The target is the soluble guanylate cyclase Gyc89Da from Drosophila melanogaster, or possibly just one domain of it. The site is a mostly helical surface that mixes charged side chains, hydrophobic patches and accessible backbone where a helix runs into a loop.

The target sequence is: MYGMLYESVQHYVQEEYGVDIWRKVCHIIDCKHNSFKTHQIYPDKLMPDIAEALSACTGESFDFCMNFFGRCFVRFFSNFGYDKMIRSTGRYFCDFLQSIDNIHLIMRFTYPKMKSPSMQLTNMDDNGAVILYRSSRTGMSKYLIGQMTEVAREFYGLEIKAYVIESQNDISGGTAGPIKLTDGPLTVIVKYRLDFD

The binder is an antibody Fv, which starts as: VH: EVQLVESGGGLVQPGGSLRLSCAASGFTFSKYWMHWLRQVPGKGPVWVSRIYSDGKRTNYADSVRGRFTISRDNANNTLFLQMNSLRADDTALYFCARAYKGHWYFDYWGQGTPVTVSS VL: EIVLTQSPVTLSVSPGERVTLSCRASQSVDSYLAWYQQKLGQGPRLLIYGASTRATDIPARFSGSGSETEFTLTISSLQSEDFAVYYCQQYDYWPYTFGQGTKLEIK

This is the structural model for those sequences.
């Protein structure tokens, strides 16, 4: 993942839990980084490792920590101008949901090695939506739920409940099914239900 | 002149319920994490529960999870502990304590309110 | 969870003496240790945090030292108001725990 994601985690962990907590987390995971470089690639494993360490220091659950980190990234958007990009997608939260893949394409001009998930709005009504998520990364469901919940609240004034209704090839919280291998990398497939209000 | 004043303690039978209150004054209550701790005479304090500044996020010691509920009213500077399904080993002096946001030590404590659970 | 062991359990001393209280952790807690004073009928009072930093309005006669597993609280010239029970608390790993206390009595 790009350092921008880990910068958001460091910033909001320090703000929410204190600088001593961040120092403890870095000690636990043997992190050699004093700061993250926005455009540098870091191991994907760092995200769940930080969540596990934060859980050990604070008593928050691992799932809560991953959700919190997703919310951290959304809160960090103004540092990179993405808040304006999200507001330009339309008046309603579902306009944003339909635009996520286009937003990721725009971000690749700045972050050309970004591995973004595919996010398809498959169903929509007055009471909610269903998102089909596909990615090469496992264990990110709570992180994504945190992101979607925070976008809805921050940009649309909408309280949502988001949860997994189906998953394939994910290791961390979906209902596991048999892995169906493709000719390419293993694909994580998760279906999310978003209940509005 | 920071003050934390606990109330609502008393004698209760096993399986009973009790609601503790902590009135706060002399500081900006909404900037502090609030905690309940308890102490058996002759022993050190034991942490019971915390509630963050937002009033929504909470954590509990395993011994009280599912039985106790911490809450706060930031408009009226009051902390609460609802205690249900009380047991004899819940008998203790209960303190409310504050921690500045991001601090994990307790910079001010009340005088405590006694809770006795016995037949 | 991390067990903190304080020694001595009770210490009888006279005003004006230099007093050293010990706290030992069952595993390293780095410098994330606090000291509290508790007088009869009162709640604990924060004295020291971060092993060695005095809290606001704490007299200079109180000092803390140590790291990892071994910590001390020193009172350089004991005053009559210093007779109390003293507790250490670790805040390195959840759950945060307290020692059993050291009672400081007048001789």
């Amino acid at each position: 993942m790009y350092g921008m994601l880990y910068e958001s985690v460091q910033h909001y962990v320090q703000e929410e839990y204190g600088v001593d907590i961040w120092r403890k987390v870095c000690h636990i995971i043997d992190c050699k980084h004093n700061s993250f470089k926005t455009h540098q690639i870091y191991p994907d494993k760092l995200m769940p490792d930080i969540a596990e360490a934060l859980s050990a220091c604070t008593g928050e659950s691992f799932d809560f920590c991953m959700n919190f980190f997703g919310r951290c990234f959304v809160r960090f958007f103004s540092n990179f101008g993405y808040d304006k990009m999200i507001r330009s997608t339309g008046r309603y939260f579902c306009d944003f949901l339909q635009s996520i893949d286009n937003i990721h394409l725009i971000m690749r001009f700045t972050y050309p090695k970004m591995k973004s998930p595919s996010m398809q709005l498959t169903n929509m009504d007055d009471n909610g939506a269903v998102i089909l998520y596909r990615s090469s990364r496992t264990g990110m469901s709570k992180y994504l739920i945190g992101q979607m919940t925070e976008v809805a609240r921050e940009f649309y004034g909408l309280e949502i409940k988001a949860y997994v209704i189906e998953s394939q090839n994910d290791i961390s919280g979906g209902t596991a099914g048999p892995i169906k291998l493709t000719d390419g990398p293993l694909t994580v497939i998760v279906k999310y239900r978003l209940d509005f209000d | 002149e920071v003050q934390l004043v606990e109330s609502g303690g008393g004698l209760v039978q096993p399986g009973g319920s009790l609601r503790l209150s902590c009135a706060a004054s002399g500081f900006t209550f909404s900037k502090y994490w609030m905690h309940w701790l308890r102490q058996v005479p002759g022993k050190g304090p034991v942490w019971v529960s915390r509630i963050y500044s937002d009033g929504k996020r909470t954590n509990y010691a395993d011994s009280v999870r599912g039985r106790f509920t911490i809450s706060r009213d930031n408009a009226n500077n009051t902390l609460f502990l609802q205690m249900n399904s009380l047991r004899a080993d819940d008998t203790a002096l209960y303190f409310c304590a504050r921690a500045y946001k991001g601090h994990w030590y307790f910079d001010y404590w009340g005088q405590g309110t006694p809770v006795t659970v016995s037949s | 969870e991390i067990v903190l062991t304080q020694s001595p359990v009770t210490l009888s001393v006279s005003p004006g003496e230099r007093v050293t209280l010990s706290c030992r952790a069952s595993q390293s807690v780095d410098s994330y240790l606090a000291w509290y004073q508790q007088k009869l009928g009162q709640g604990p009072r924060l004295l020291i945090y971060g092993a060695s930093t005095r809290a606001t309005d704490i007299p200079a006669r109180f000092s803390g030292s140590g790291s990892e597993t071994e910590f001390t609280l020193t009172i350089s010239s004991l005053q009559s108001e210093d007779f109390a029970v003293y507790y250490c608390q670790q805040y390195d790993y959840w759950p945060y725990t307290f020692g059993q206390g050291t009672k400081l009595e007048i001789k």

None of these binders has been made or assayed, so the structures and the effects on binding are all predictions. Binder residues carry H: or L: for the heavy or light chain, and target residues have no prefix. Numbering runs sequentially along each chain and follows no antibody scheme.

In the starting model, H:W104 lies against Y17, I21 and T58 and hydrogen bonds to the Y17 backbone. L:W94, L:Y96 and H:R50 bond to the backbone of A56, C57 and T58, respectively. H:Y52 and H:N59 hydrogen bond to E60, while H:R57 and H:K101 form salt bridges with E16. L:Y32 rests on D20 and K24, and L:Y93 on I28.

Trial 1 combines H:R50S, H:K101R and H:G102Y, and computed binding drops sharply. The mutations remove the arginine that bonds to the T58 backbone, alter a partner of E16, and put a large ring where glycine just grazes Y17 and G18. Any of these could disturb the fit, but the mutant cannot be placed reliably on the target, so the cause stays open. The starting design remains the running best.

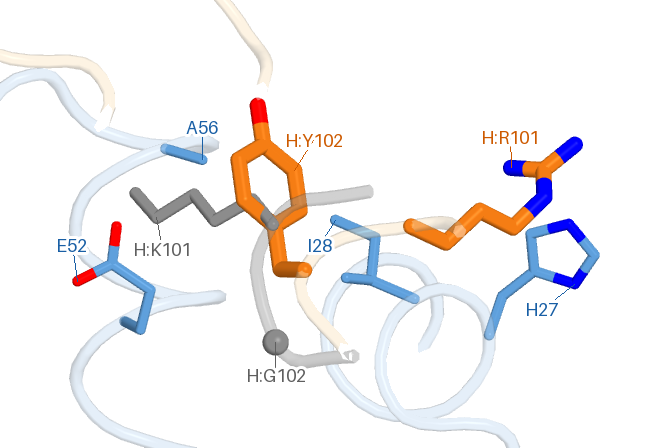
H:G102Y and H:K101R are shown near H27, I28, E52 and A56 with the old binder laid onto the new pose, old side chains in gray, new ones in orange and target residues in blue. Each close-up shows one of several predicted models, with close polar atoms joined by dashes; some don't hold up in repeat predictions, and the text doesn't count them.

Trial 2, with H:D54S, H:A99V and L:S31N, is predicted to bind better. None of the three positions holds a steady contact with the target before or after, and H:Y52 actually loses its packing against E60, so the contacts do not explain the gain. Removing a negative charge from a loop that faces E60 might help, though that is only an inference. All three mutations carry forward.

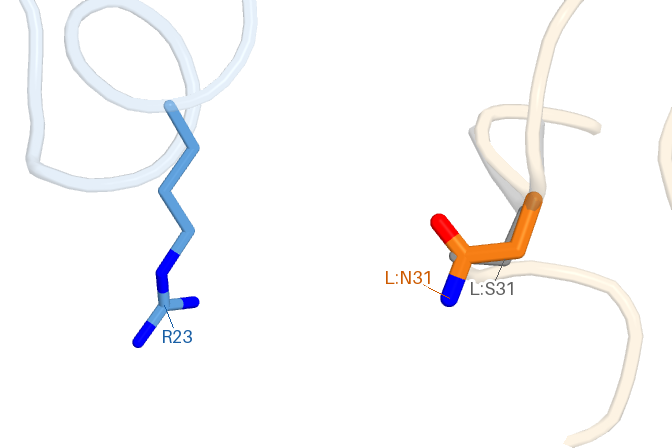
L:S31N is shown with the target's R23.

In trial 3, H:V99I and the reversion L:N31S take computed binding down slightly. Neither position engages the target in either form, and a new hydrogen bond from H:Y52 to Y17 hardly accounts for a loss. The running best stays as it is.

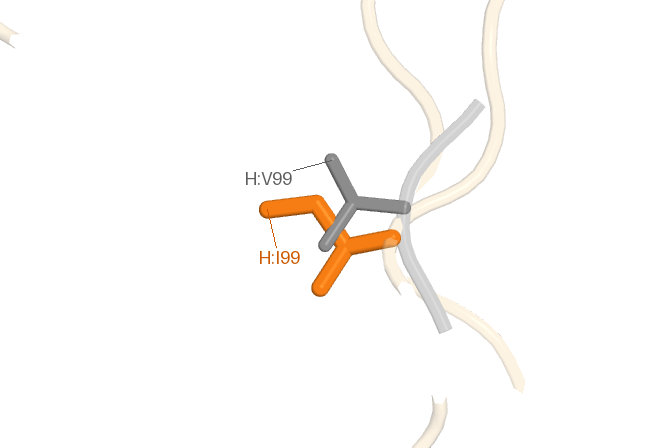
H:V99I is shown, with no target residue close enough to draw.

Trial 4 brings in L:N31D, L:G50K and L:Y93F, and computed binding goes up slightly. The phenylalanine keeps the tyrosine's contact with I28 and adds A56, a nonpolar pair that plausibly suits a ring without a hydroxyl. L:K50 just reaches the acidic D20, where glycine made no contact, and L:D31 stays off the target. The credit cannot be divided among them, and all three join the running best.

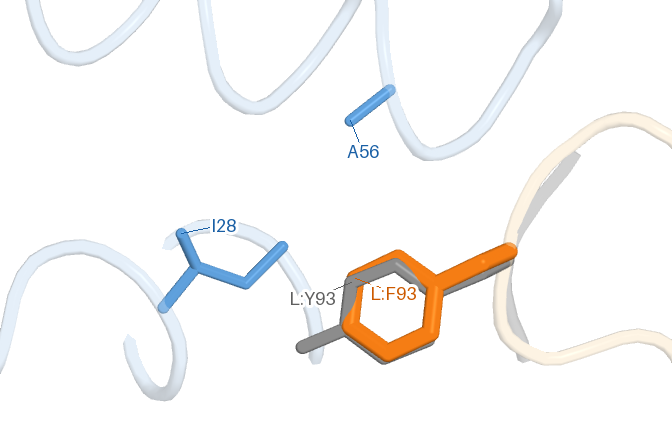
L:Y93F is shown beside I28 and A56.

Trial 5 tests H:V99T alone and leaves computed binding about level. Neither valine nor its similarly shaped polar counterpart contacts the target. Elsewhere, H:R50 loses a salt bridge that it makes with E60 in the running best, while H:R57 gains packing on E60 and L:Y32 bonds to the D20 backbone. These shifts may cancel, and the valine stays.

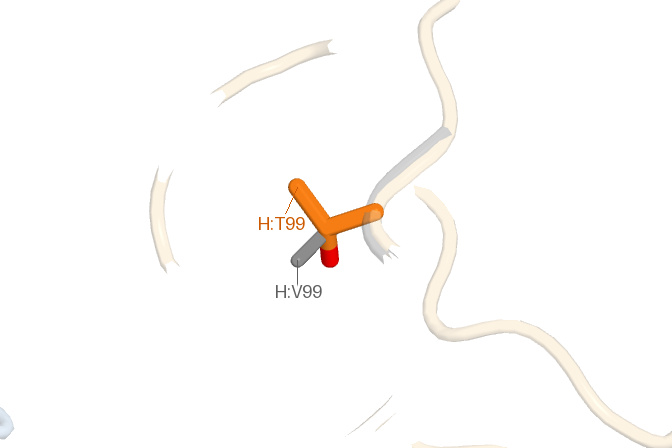
H:V99T is shown without any target residue in range.

With H:K101P in trial 6, the design is predicted to bind about as well as before. The lysine lies against E16, and proline gives up that contact. On the light chain, L:D30 gains a salt bridge and L:Y32 a hydrogen bond, both with R23. Either the lysine contributes little or the new contacts compensate for it. The mutation is not kept.

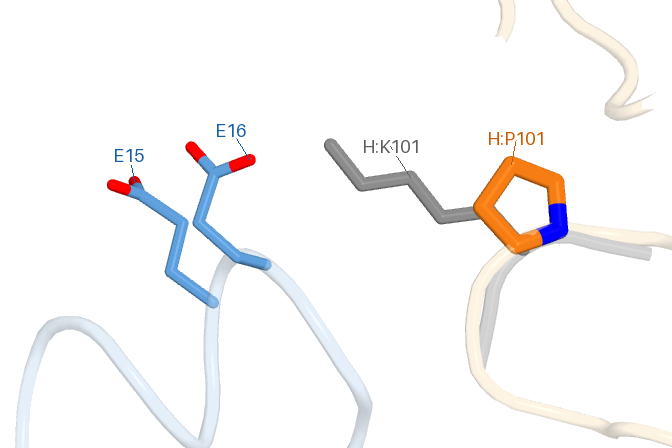
H:K101P is shown with E15 and E16.

Trial 7 is L:Q89L, and computed binding is essentially unchanged. Neither glutamine nor leucine has a lasting contact with the target, which fits the flat result. The running best keeps its glutamine.

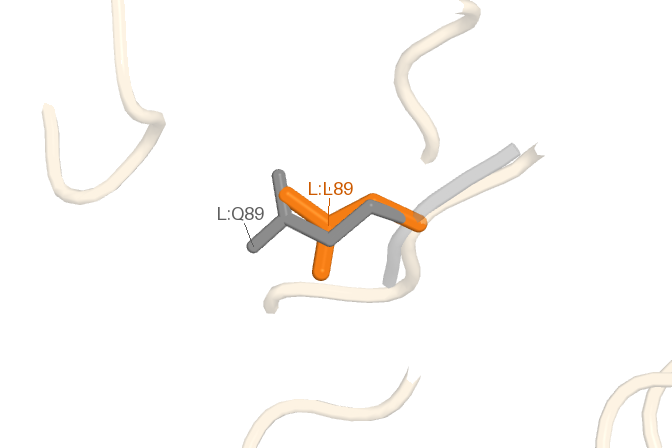
L:Q89L is shown, with no target residue near enough to appear.

Trial 8 pairs H:R57I with L:D92S, again with no real change in computed binding. In the running best, H:R57 forms a salt bridge with E60 and leans on F64; isoleucine keeps only the F64 contact. L:D92 merely brushes K24 and C57, whereas the serine's backbone hydrogen bonds to K24, and L:Y32 adds a bond to the D20 backbone. The light chain may be making up for the lost salt bridge. Neither mutation carries forward.

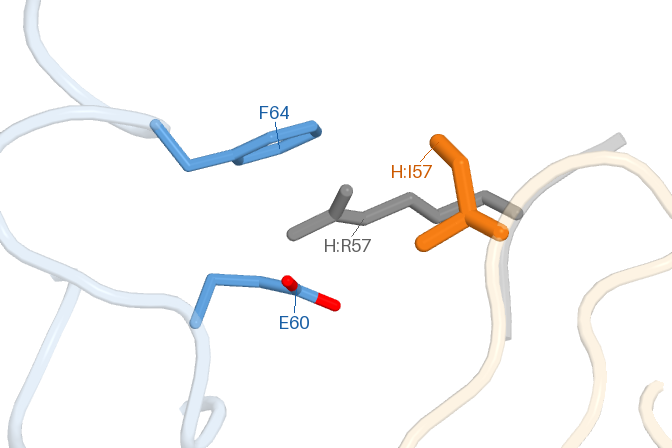
H:R57I is shown next to E60 and F64.

Trial 9 makes H:Y100T, H:K101P and L:D31S, and the design is predicted to bind slightly better. The only contact change is the loss of the lysine's packing on E16, which does not explain an improvement. Proline alone made no difference in trial 6, so the gain may come from the other mutations, or from threonine and proline shaping the loop that carries H:W104. This design becomes the running best.

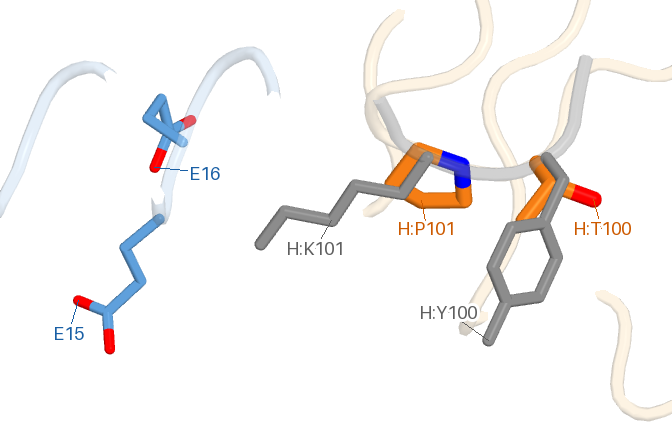
H:K101P and H:Y100T are shown with E15 and E16.

In trial 10, H:K31S, H:P101K and L:Q89F leave computed binding where it is. None of these positions contacts the target steadily before or after, even with the lysine restored. H:W33 gains packing on Y17, H:Y52 a hydrogen bond to Y17, and L:D92 a backbone bond to K24, all without a net predicted benefit. The set is left behind.

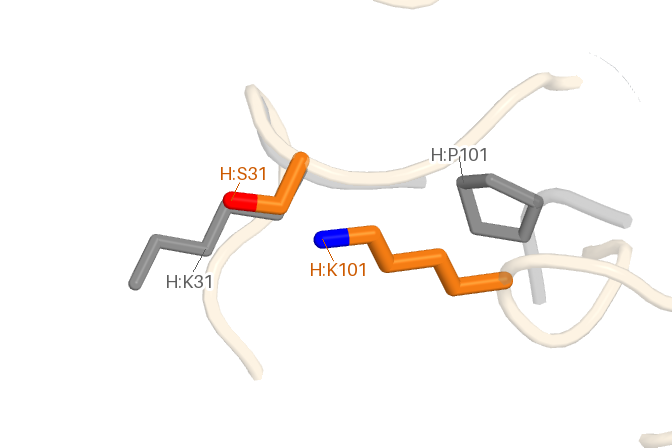
H:K31S and H:P101K are shown, with no target residue close enough to include.

Trial 11 combines H:K31S, H:T100Y and L:Q89L, and it is predicted to bind slightly worse. All three positions stay clear of the target, and the one new contact, from the L:D92 backbone to K24, offers no explanation. Taken with trial 9, the result hints that the loop prefers H:T100 to tyrosine, although neither trial isolates that mutation. The running best holds.

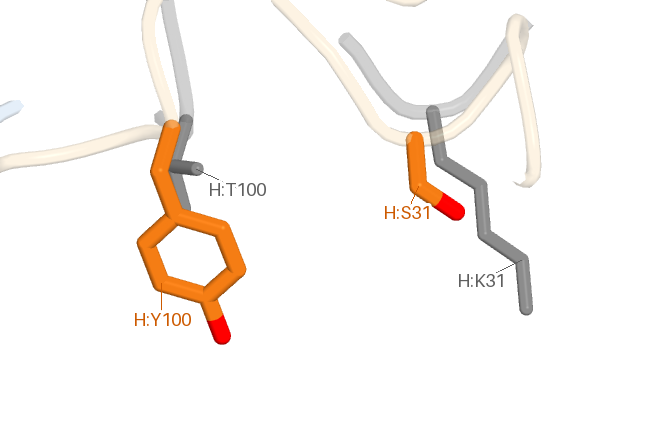
H:K31S and H:T100Y are shown without any target residue in range.

Trial 12 tries L:Q89L alone on the current running best, and computed binding stays about the same. The position again makes no steady target contact, and the leucine is not adopted. This suggests that the small loss in trial 11 involves the heavy chain mutations.

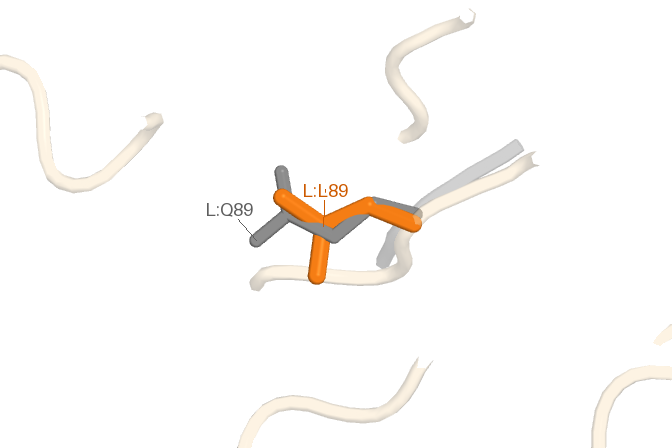
L:Q89L is shown, with the target too distant to draw.

Trial 13 makes three reversions, H:T100Y, H:P101K and L:K50G, and computed binding goes down. In the running best, L:K50 forms a salt bridge with D20, despite sitting near the like charge of R23. Glycine loses that bridge, while H:K101 regains its packing on E16 and the L:D92 backbone bonds to K24. The missing bridge is a plausible cause, but the returning tyrosine may share the blame. None of the three is kept.

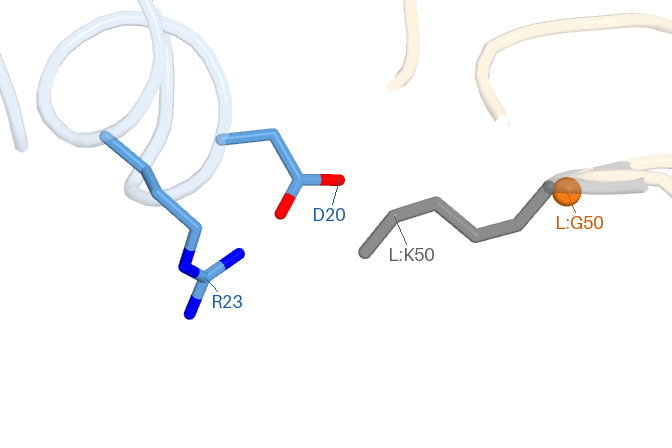
L:K50G is shown with D20 and R23.

Trial 14, with H:K31S, H:V99T and H:P101K, is predicted to bind worse. Of the three new residues, only H:K101 reaches the target, making packing and a salt bridge with E16 that proline lacks. H:W33 also gains contact with Y17, and H:Y52 with E16 and Y17. However, H:W104 loses its bond to the Y17 backbone, and D20 loses both the packing of L:Y32 and the salt bridge from L:K50. The lost contacts seem to matter more than the gained ones, though no single mutation can be blamed. The running best is unchanged.

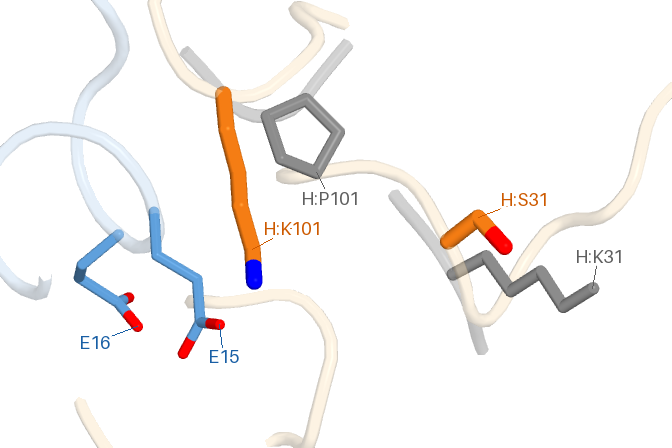
H:P101K and H:K31S are shown with E15 and E16.

The best design overall is the one from trial 9, which is predicted to bind far better than the start. It carries H:D54S, H:A99V, H:Y100T, H:K101P, L:G50K and L:Y93F, with L:S31 back as it began, and its interface is modelled with confidence.

Its sequence is: VH: EVQLVESGGGLVQPGGSLRLSCAASGFTFSKYWMHWLRQVPGKGPVWVSRIYSSGKRTNYADSVRGRFTISRDNANNTLFLQMNSLRADDTALYFCARVTPGHWYFDYWGQGTPVTVSS VL: EIVLTQSPVTLSVSPGERVTLSCRASQSVDSYLAWYQQKLGQGPRLLIYKASTRATDIPARFSGSGSETEFTLTISSLQSEDFAVYYCQQYDFWPYTFGQGTKLEIK

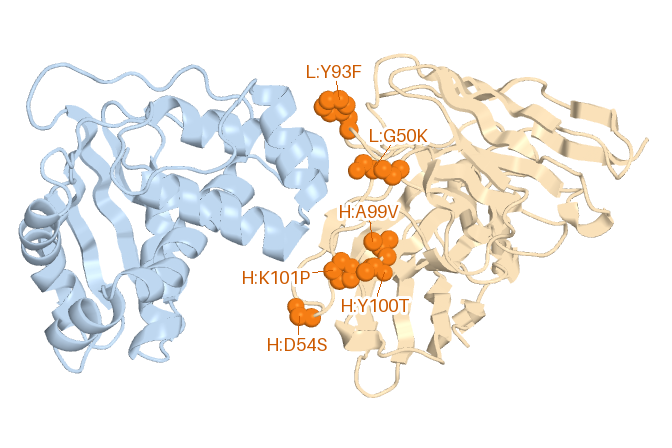
The whole final complex is shown with the target in pale blue, the binder in pale orange and the side chains that differ from the start as orange spheres.

For this target, the predictions favor an aromatic core supported by hydrogen bonds to the target backbone. H:W104 covers Y17, I21 and T58, with H:Y52 also on Y17. L:W94, L:Y96 and H:R50 hold the backbone from A56 to T58, while L:Y32 and the L:Y91 backbone engage K24. Most of these residues were never mutated, so their importance is read from the model alone.

Around that core, the predictions favor a nonpolar ring such as L:F93 against I28 and A56, and a positive side chain such as L:K50 near D20. E60 is met by hydrogen bond donors and positive charges from H:R50, H:Y52, H:R57 and H:N59, although H:R57I is tolerated alongside L:D92S. Away from direct contact, the favored design has H:S54, H:V99, H:T100 and H:P101, whose predicted benefit appears only in groups of mutations.

The predictions argue against removing H:R50 while adding bulk at H:K101 and H:G102. They also argue against gaining contact with E16 at the expense of D20 and the Y17 backbone.